Interviewer: The target is a NUMOD4 domain-containing protein from Bacillota: MEVWRDIEGYEGLYQVSNLGRVRSLKKNKMIMKPFVNEEGYLRITLLKDRKKNNLRVHRLVAKAFIYNKGNKPEVNHINAIKNDNRVNNLEWVTPKENMKHANDLGLIKRRKRKVI

The starting nanobody, numbered sequentially along its chain, is: QVQLQESGGGLVQAGGSLRLSCAASGGTSRIFTVAWFRQAPGKAREFAAGINWIADRTDYEDSVKGRFTISRDNAKNTMYLQMNSLKPEDTAVYYCAASEYVLQGDFSDEDEYDYWGKGTQVTVSS

The predicted pose of the binder on its target:
Amino acid sequence: MEVWRDIEGYEGLYQVSNLGRVRSLKKNKMIMKPFVNEEGYLRITLLKDRKKNNLRVHRLVAKAFIYNKGNKPEVNHINAIKNDNRVNNLEWVTPKENMKHANDLGLIKRRKRKVI
Amino acid sequence: QVQLQESGGGLVQAGGSLRLSCAASGGTSRIFTVAWFRQAPGKAREFAAGINWIADRTDYEDSVKGRFTISRDNAKNTMYLQMNSLKPEDTAVYYCAASEYVLQGDFSDEDEYDYWGKGTQVTVSS
């Protein structure tokens, strides 16, 4: 089941889904195509008031759907697959928790770039 | 805004079954986690069962696991608690609770729920 919520600051303009998709309400709910940055994260460019803003899709999903108990600064991909932005694969973490997760998965030898 | 209404409580013999319902109204597209809590006479309210709507995760308190099943009907905006093999220890007021978010931890923290029903009495006679 795919559900959609307004993206904070873009109410009436753009929405994000629990499956990691972004849609434009201006364009008849057209699904937008994100791009992959050098670090493997999906990003999307949103337009409001003639200003473009480049945002991280995994953070949009987490902000819309996941309760951030403790107001933690980072969003982690639980399976370490950076383009899997389904809500089931995301969690709010501190930098310490993020490093512990990477260590538990054996990723510390090549440190993961932390993305907020 | 969101309102929760429990139903289906009542008096039942030990070993019997009941099905509780929690009907949601008033902005229900915002509800992503729903749970049942219960409070036996003279005891603190405790978690019984919970479900994330969009994360496909359920959880149960150990004493009800295998006997209680939480489910939902999206078309009716209704959550159900099927209670089988009921015991006198299951006697309590059962409360439906809902959150606008997917809960990241366990479901037992009452402070994470935004909306509460009034409760429905379940009485299991020996």
């Amino acid at each position: 089941m795919e559900v959609w919520r307004d993206i904070e600051g873009y109410e009436g303009l753009y929405q994000v889904s629990n499956l990691g998709r972004v849609r434009s309400l201006k364009k008849n709910k057209m699904i937008m195509k994100p791009f992959v940055n050098e670090e493997g994260y999906l990003r999307i460019t949103l337009l409001k008031d003639r200003k473009k803003n480049n945002l991280r899709v995994h953070r949009l999903v987490a902000k819309a759907f996941i309760y951030n108990k403790g107001n933690k600064p980072e969003v982690n991909h639980i399976n370490a697959i950076k383009n899997d932005n389904r809500v089931n694969n995301l969690e709010w973490v501190t930098p310490k928790e993020n490093m512990k997760h990477a260590n538990d998965l054996g990723l510390i030898k090549r440190r993961k770039r932390k993305v907020i | 805004q969101v309102q929760l209404q429990e139903s289906g409580g009542g008096l039942v013999q030990a070993g019997g079954s009941l099905r509780l319902s929690c009907a949601a109204s008033g902005g229900t597209s915002r509800i992503f986690t729903v749970a049942w809590f219960r409070q036996a006479p003279g005891k603190a309210r405790e978690f019984a069962a919970g479900i994330n709507w969009i994360a496909d995760r359920t959880d149960y308190e150990d004493s009800v696991k295998g006997r209680f099943t939480i489910s939902r009907d999206n078309a009716k905006n209704t959550m159900y608690l099927q209670m089988n093999s009921l015991k006198p220890e299951d006697t309590a007021v059962y409360y439906c609770a809902a959150s606008e978010y997917v809960l990241q931890g366990d479901f037992s923290d009452e402070d994470e729920y935004d909306y509460w029903g009034k409760g429905t009495q379940v009485t299991v006679s020996s």

Designer: Every structure and binding outcome here comes from computation, and none from experiment.

Interviewer: What does S29N/I54L do to the nanobody?

Designer: It makes a better predicted binder and becomes the template. In CDR1, N29 grazes the target's V3, where serine had no steady contact. In CDR2, L54 keeps target N18, gives up isoleucine's packing on V3, F65 and V87, and gains a backbone hydrogen bond to N88. Binder Q104 also picks up target I66. Neither change can be credited alone.

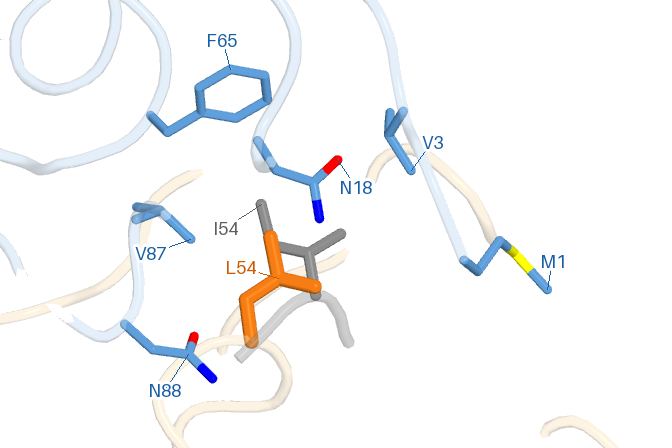
I54L near target N18, F65 and N88, with the old side chain gray, the new orange and target residues blue. Throughout, dashed lines are the polar contacts of just the one model drawn; only those that persist from model to model count as bonds in the text.

Interviewer: How about L54I/Y101F/E112G?

Designer: Computed binding is about level, so the template stays. I54 returns to target V3 and F65. In CDR3, F101 covers target A64 through Y67 as tyrosine did, suggesting the hydroxyl is dispensable. G112 loses the salt bridge to target K69, and binder Q104 loses target W92, without evident net cost.

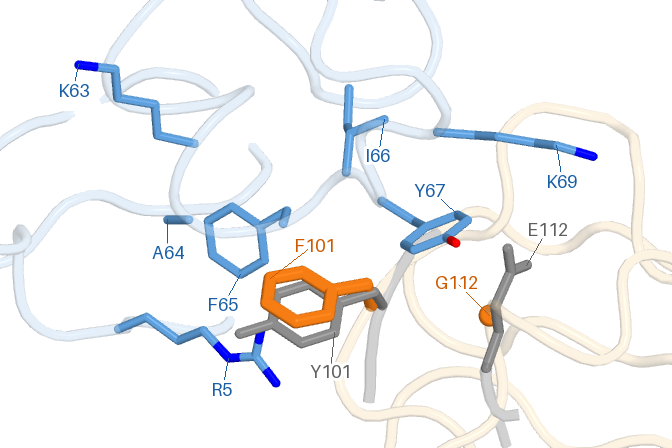
Y101F and E112G beside target F65, Y67 and K69.

Interviewer: And E100N/Y101D?

Designer: That mutant comes out far behind in the prediction. N100 keeps the backbone hydrogen bond to target R5. D101 gains a salt bridge with that arginine but abandons target A64, F65 and I66, retaining Y67. A charge pair probably cannot replace the ring's broad packing.

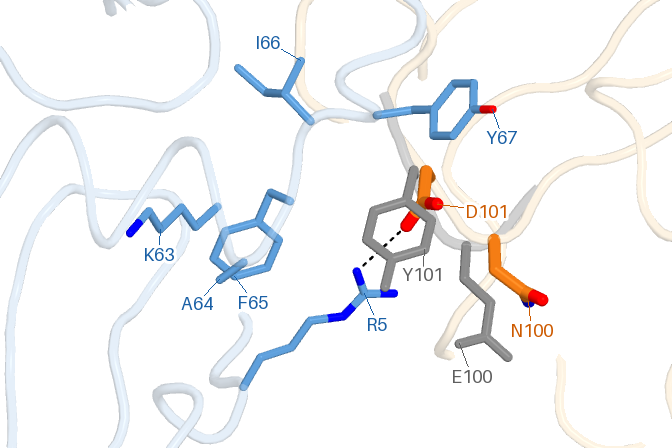
Y101D and E100N near target R5, F65 and Y67.

Interviewer: What if the pair is N29S/Y101D?

Designer: Computed binding goes down. S29 loses the faint touch on target V3, and D101 makes the same trade of packing for charge. The shared aspartate is the likely liability, although the smaller drop suggests its partner change matters too.

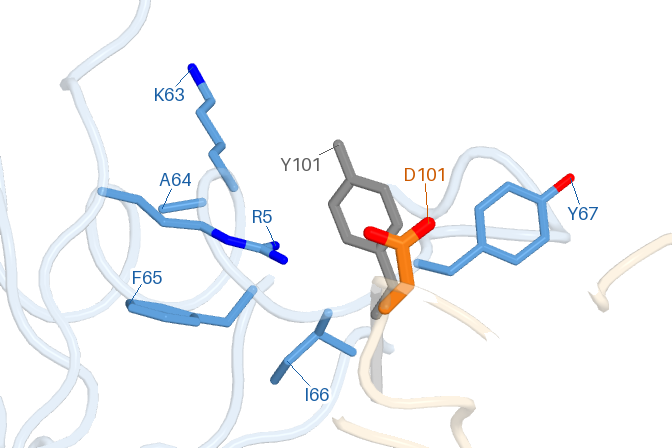
Y101D with target R5 and K63 through Y67.

Interviewer: Where does E100I/Y101M/D109E land?

Designer: Roughly even in the prediction, and it is not kept. I100 still bonds to target R5 through the backbone, which needs no particular side chain. M101 packs against target F65, I66 and Y67, so a flexible hydrophobic group seems able to replace the ring. E109 only brushes target K69, losing aspartate's salt bridge.

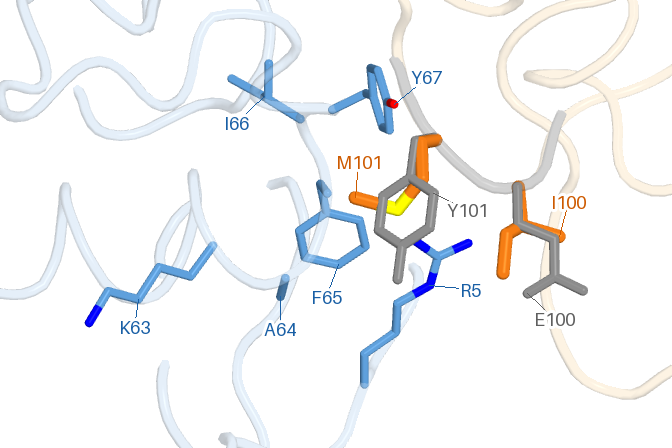
Y101M and E100I by target R5, F65, I66 and Y67.

Interviewer: What happens with E100I/V102Y?

Designer: It is a much poorer predicted binder. Binder V102 pairs backbone to backbone with target F65 and Y67. Tyrosine loses the Y67 bond and reaches target V87 and N88, while binder F32 leaves target V3 and F65. Since E100I was tolerated in the previous mutant, I suspect bulk at 102 displaces the loop.

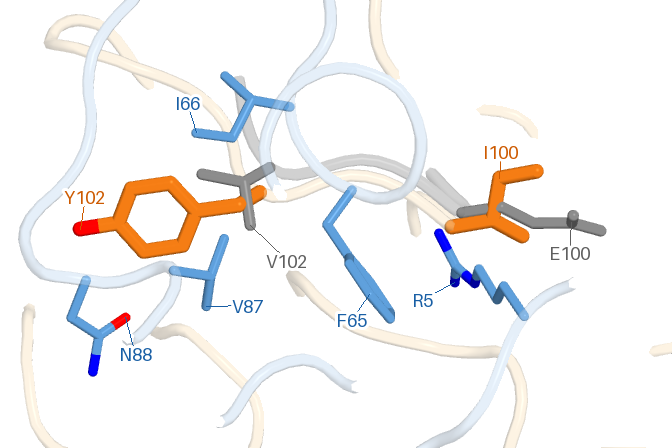
V102Y and E100I among target R5, F65, V87 and N88.

Interviewer: And A55N/E112W?

Designer: Computed binding falls sharply. In CDR2, N55 rests against target N88 without alanine's backbone hydrogen bond. W112 keeps target Y67 but cannot form the K69 salt bridge. The glycine mutant lost that bridge and stayed level, so tryptophan's bulk or the change at 55 is a likelier cause.

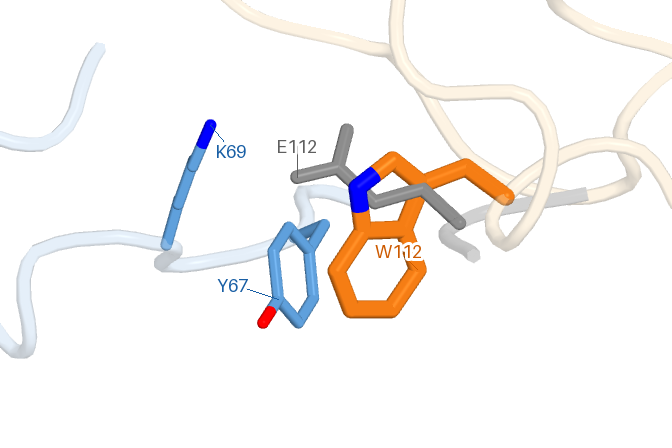
E112W beside target Y67 and K69.

Interviewer: How does N29Q/F32D/E100Q fare?

Designer: It trails far behind in the prediction. CDR1's F32 lay across target V3, R5 and F65, whereas aspartate offers only a salt bridge to R5. Q29 and Q100 merely graze that arginine, and binder positions 30 and 100 lose their backbone bonds to it. Removing the ring plausibly unsettles this patch, though it is not isolated here.

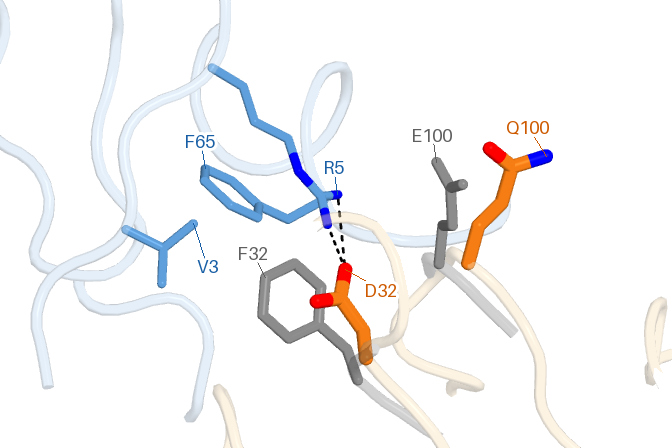
F32D and E100Q near target V3, R5 and F65.

Interviewer: What about A55S/Y101W?

Designer: Predicted binding is essentially unchanged, and the template stands. S55 swaps the backbone bond to target N88 for packing. W101 covers the same target stretch as tyrosine, A64 through Y67, so this site apparently has room for a larger ring.

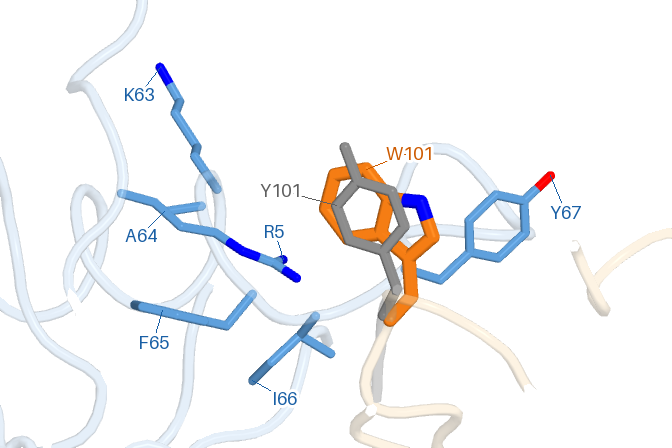
Y101W alongside target A64 through Y67.

Interviewer: And L54I/Y101D/Q104V?

Designer: This is a far poorer predicted binder, with no reliable placement on the target. In the template, CDR3's Q104 packs against target I66, E91 and W92 and hydrogen-bonds to the W92 backbone. Valine lacks that reach and polar tip, which may compound the loss of the ring at 101.

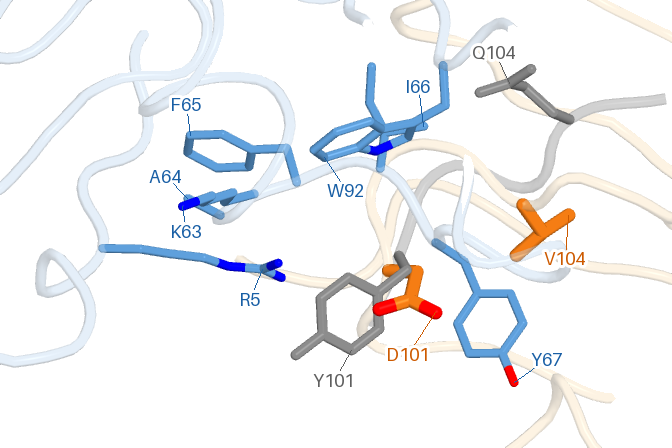
Y101D and Q104V, overlaid on the template's pose, near target F65, Y67 and W92.

Interviewer: What does Q104Y/D109S give?

Designer: A large drop in computed binding. The changes remove the glutamine that bonds to target W92 and the charge that pairs with target K69. The pose is too uncertain to interpret, but the bridge from 109 was expendable earlier, which points toward 104.

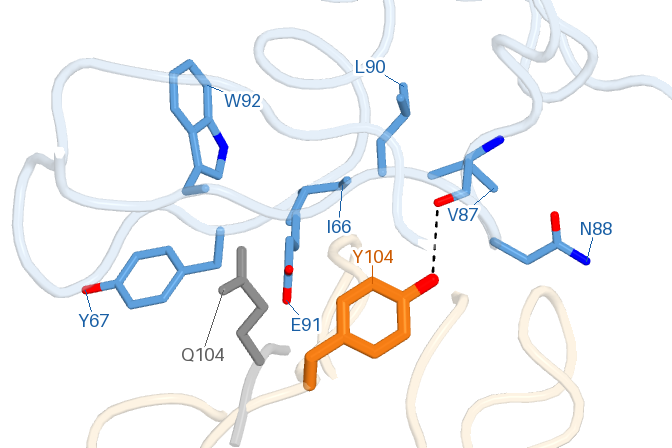
Q104Y near target I66, E91 and W92.

Interviewer: And Y101D/Q104V by itself?

Designer: It comes out far behind in the prediction, with no dependable pose. Binder L54 is retained this time, so these two CDR3 changes suffice, presumably by weakening neighboring holds around target I66.

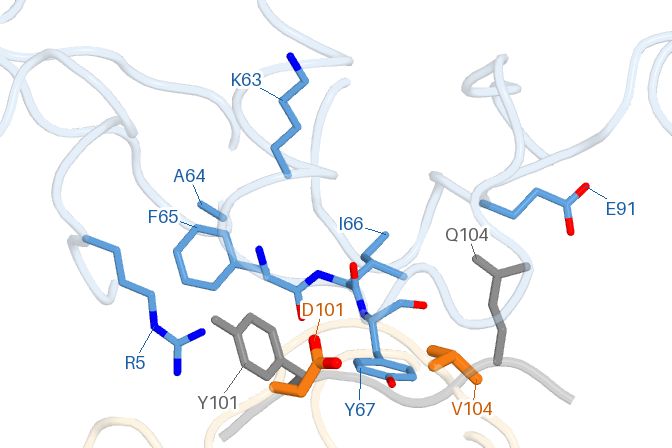
Y101D and Q104V, overlaid on the template's pose, beside target I66, Y67 and E91.

Interviewer: How about N29I/E100W/Q104Y?

Designer: Computed binding goes down steeply. The original residues contacted target V3, R5 and the W92 region, respectively, but the new contacts cannot be trusted. Losing binder Q104 is a recurring suspect, though the other changes may contribute.

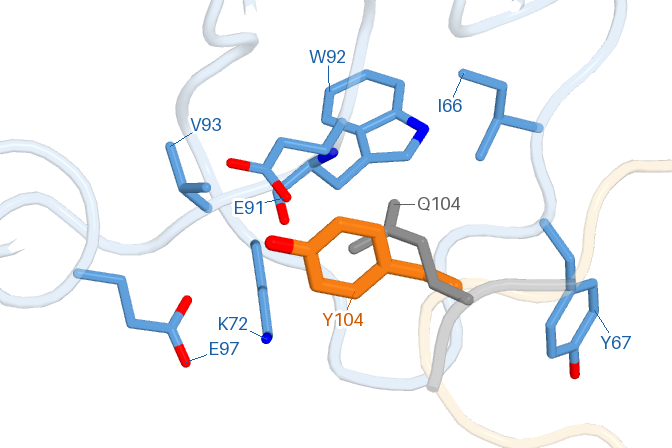
Q104Y, overlaid on the template's pose, by target I66, E91 and W92.

Interviewer: What comes of N29L/Y101S/V102W?

Designer: A much poorer predicted binder, without a settled pose. Serine is probably too small to cover target A64 through Y67, and tryptophan may disrupt valine's backbone pairing, as tyrosine appeared to. Both are inferences from earlier contacts.

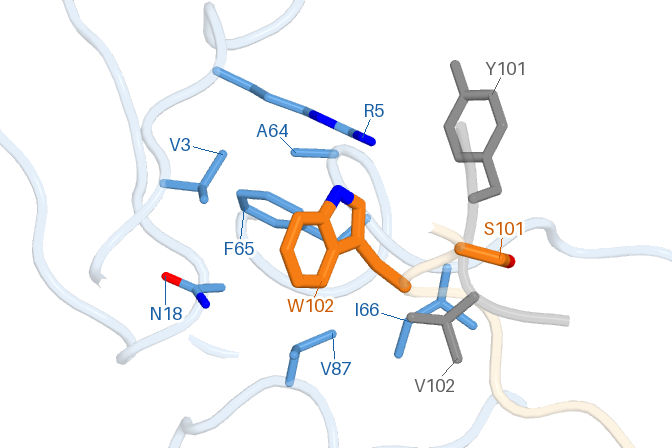
V102W and Y101S among target A64, F65, I66 and V87.

Interviewer: And R30D/L54I/D109P?

Designer: It comes out ahead in the prediction and becomes the template. CDR1's D30 keeps the backbone bond to target R5, and an acid may suit that positive neighbor better, although no salt bridge appears. I54 moves from target N18 and N88 to F65 and V87, while binder W53 and A55 gain packing on target V3 and N88, respectively. P109 gives up the bridge to target K69. The individual contributions remain unresolved.

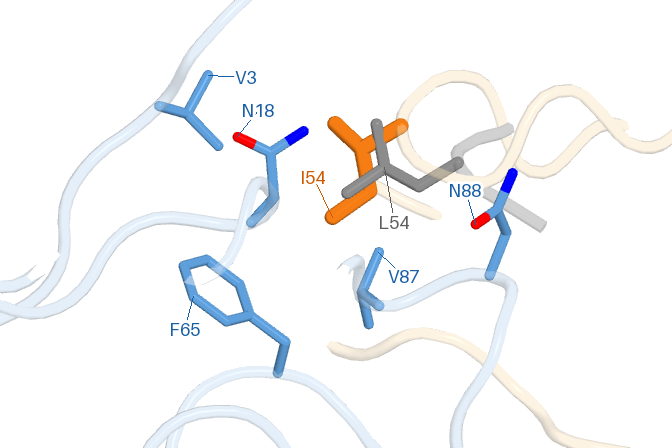
L54I near target N18, F65, V87 and N88.

Interviewer: What does E100N/E112D do on that template?

Designer: Computed binding goes up, and both changes carry forward. N100 preserves the backbone bond to target R5. The shorter D112 still packs against target Y67 and K69 and keeps the salt bridge. Binder W53 loses target M1 and V3, so the contacts do not explain the gain.

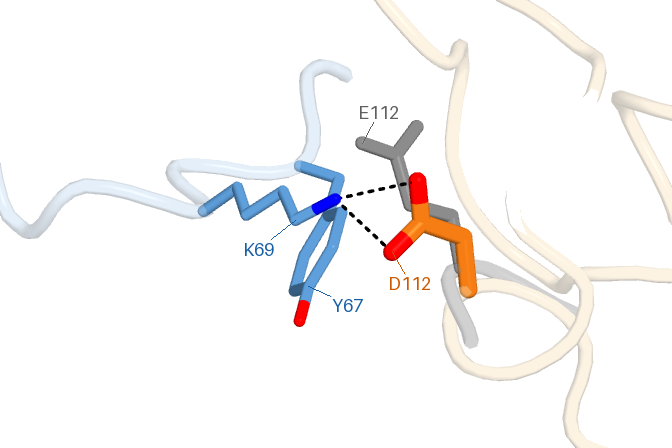
E112D beside target Y67 and K69.

Interviewer: And L103V/Q104M/D112Y?

Designer: It falls far behind in the prediction. V103 loses leucine's contact with target Y67. M104 keeps target I66 but leaves E91 and W92 for N88, and Y112 retains its packing without the salt bridge to target K69. Losing glutamine's hydrogen bond may matter, but three CDR3 positions change together.

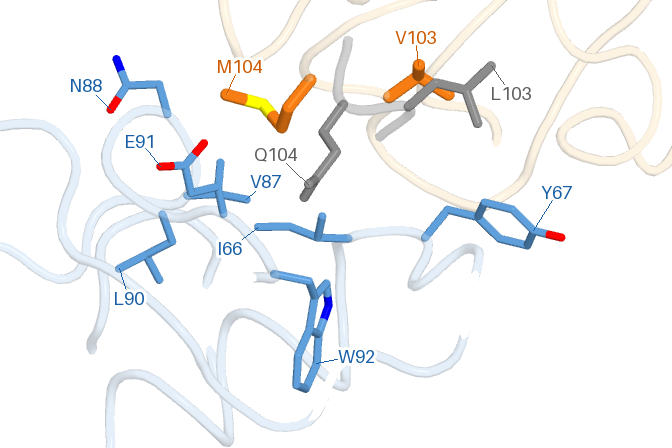
Q104M and L103V near target I66, Y67, N88 and W92.

Interviewer: Which design is best overall?

Designer: The one carrying S29N/R30D/E100N/D109P/E112D, with position 54 back to isoleucine. It is a far better predicted binder than the start: QVQLQESGGGLVQAGGSLRLSCAASGGTNDIFTVAWFRQAPGKAREFAAGINWIADRTDYEDSVKGRFTISRDNAKNTMYLQMNSLKPEDTAVYYCAASNYVLQGDFSPEDDYDYWGKGTQVTVSS

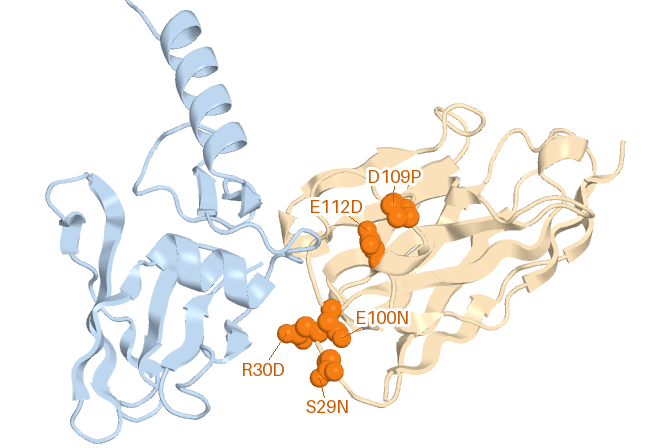
The final complex, with the target pale blue, the binder pale orange and side chains that differ from the start as orange spheres.

Interviewer: What does this target want from a binder?

Designer: The predictions favor hydrophobic cover around target F65 through Y67, bordered by hydrogen bonds. On the binder, that means phenylalanine at 32, isoleucine or leucine at 54, an aromatic residue or methionine at 101, and leucine at 103. Compact V102 allows backbone pairing, and Q104 reaches the backbone of target W92. Binder positions 30 and 100 hold target R5 through backbone bonds, with aspartate and asparagine in the best combination. A short acid at 112 suits target K69, while 109 need not be charged.

The predictions disfavor trading the rings at 32 or 101 for aspartate, even when a salt bridge results. They also argue against large aromatics at 102 or 112 and against replacing Q104, though all these preferences are inferred from combined changes.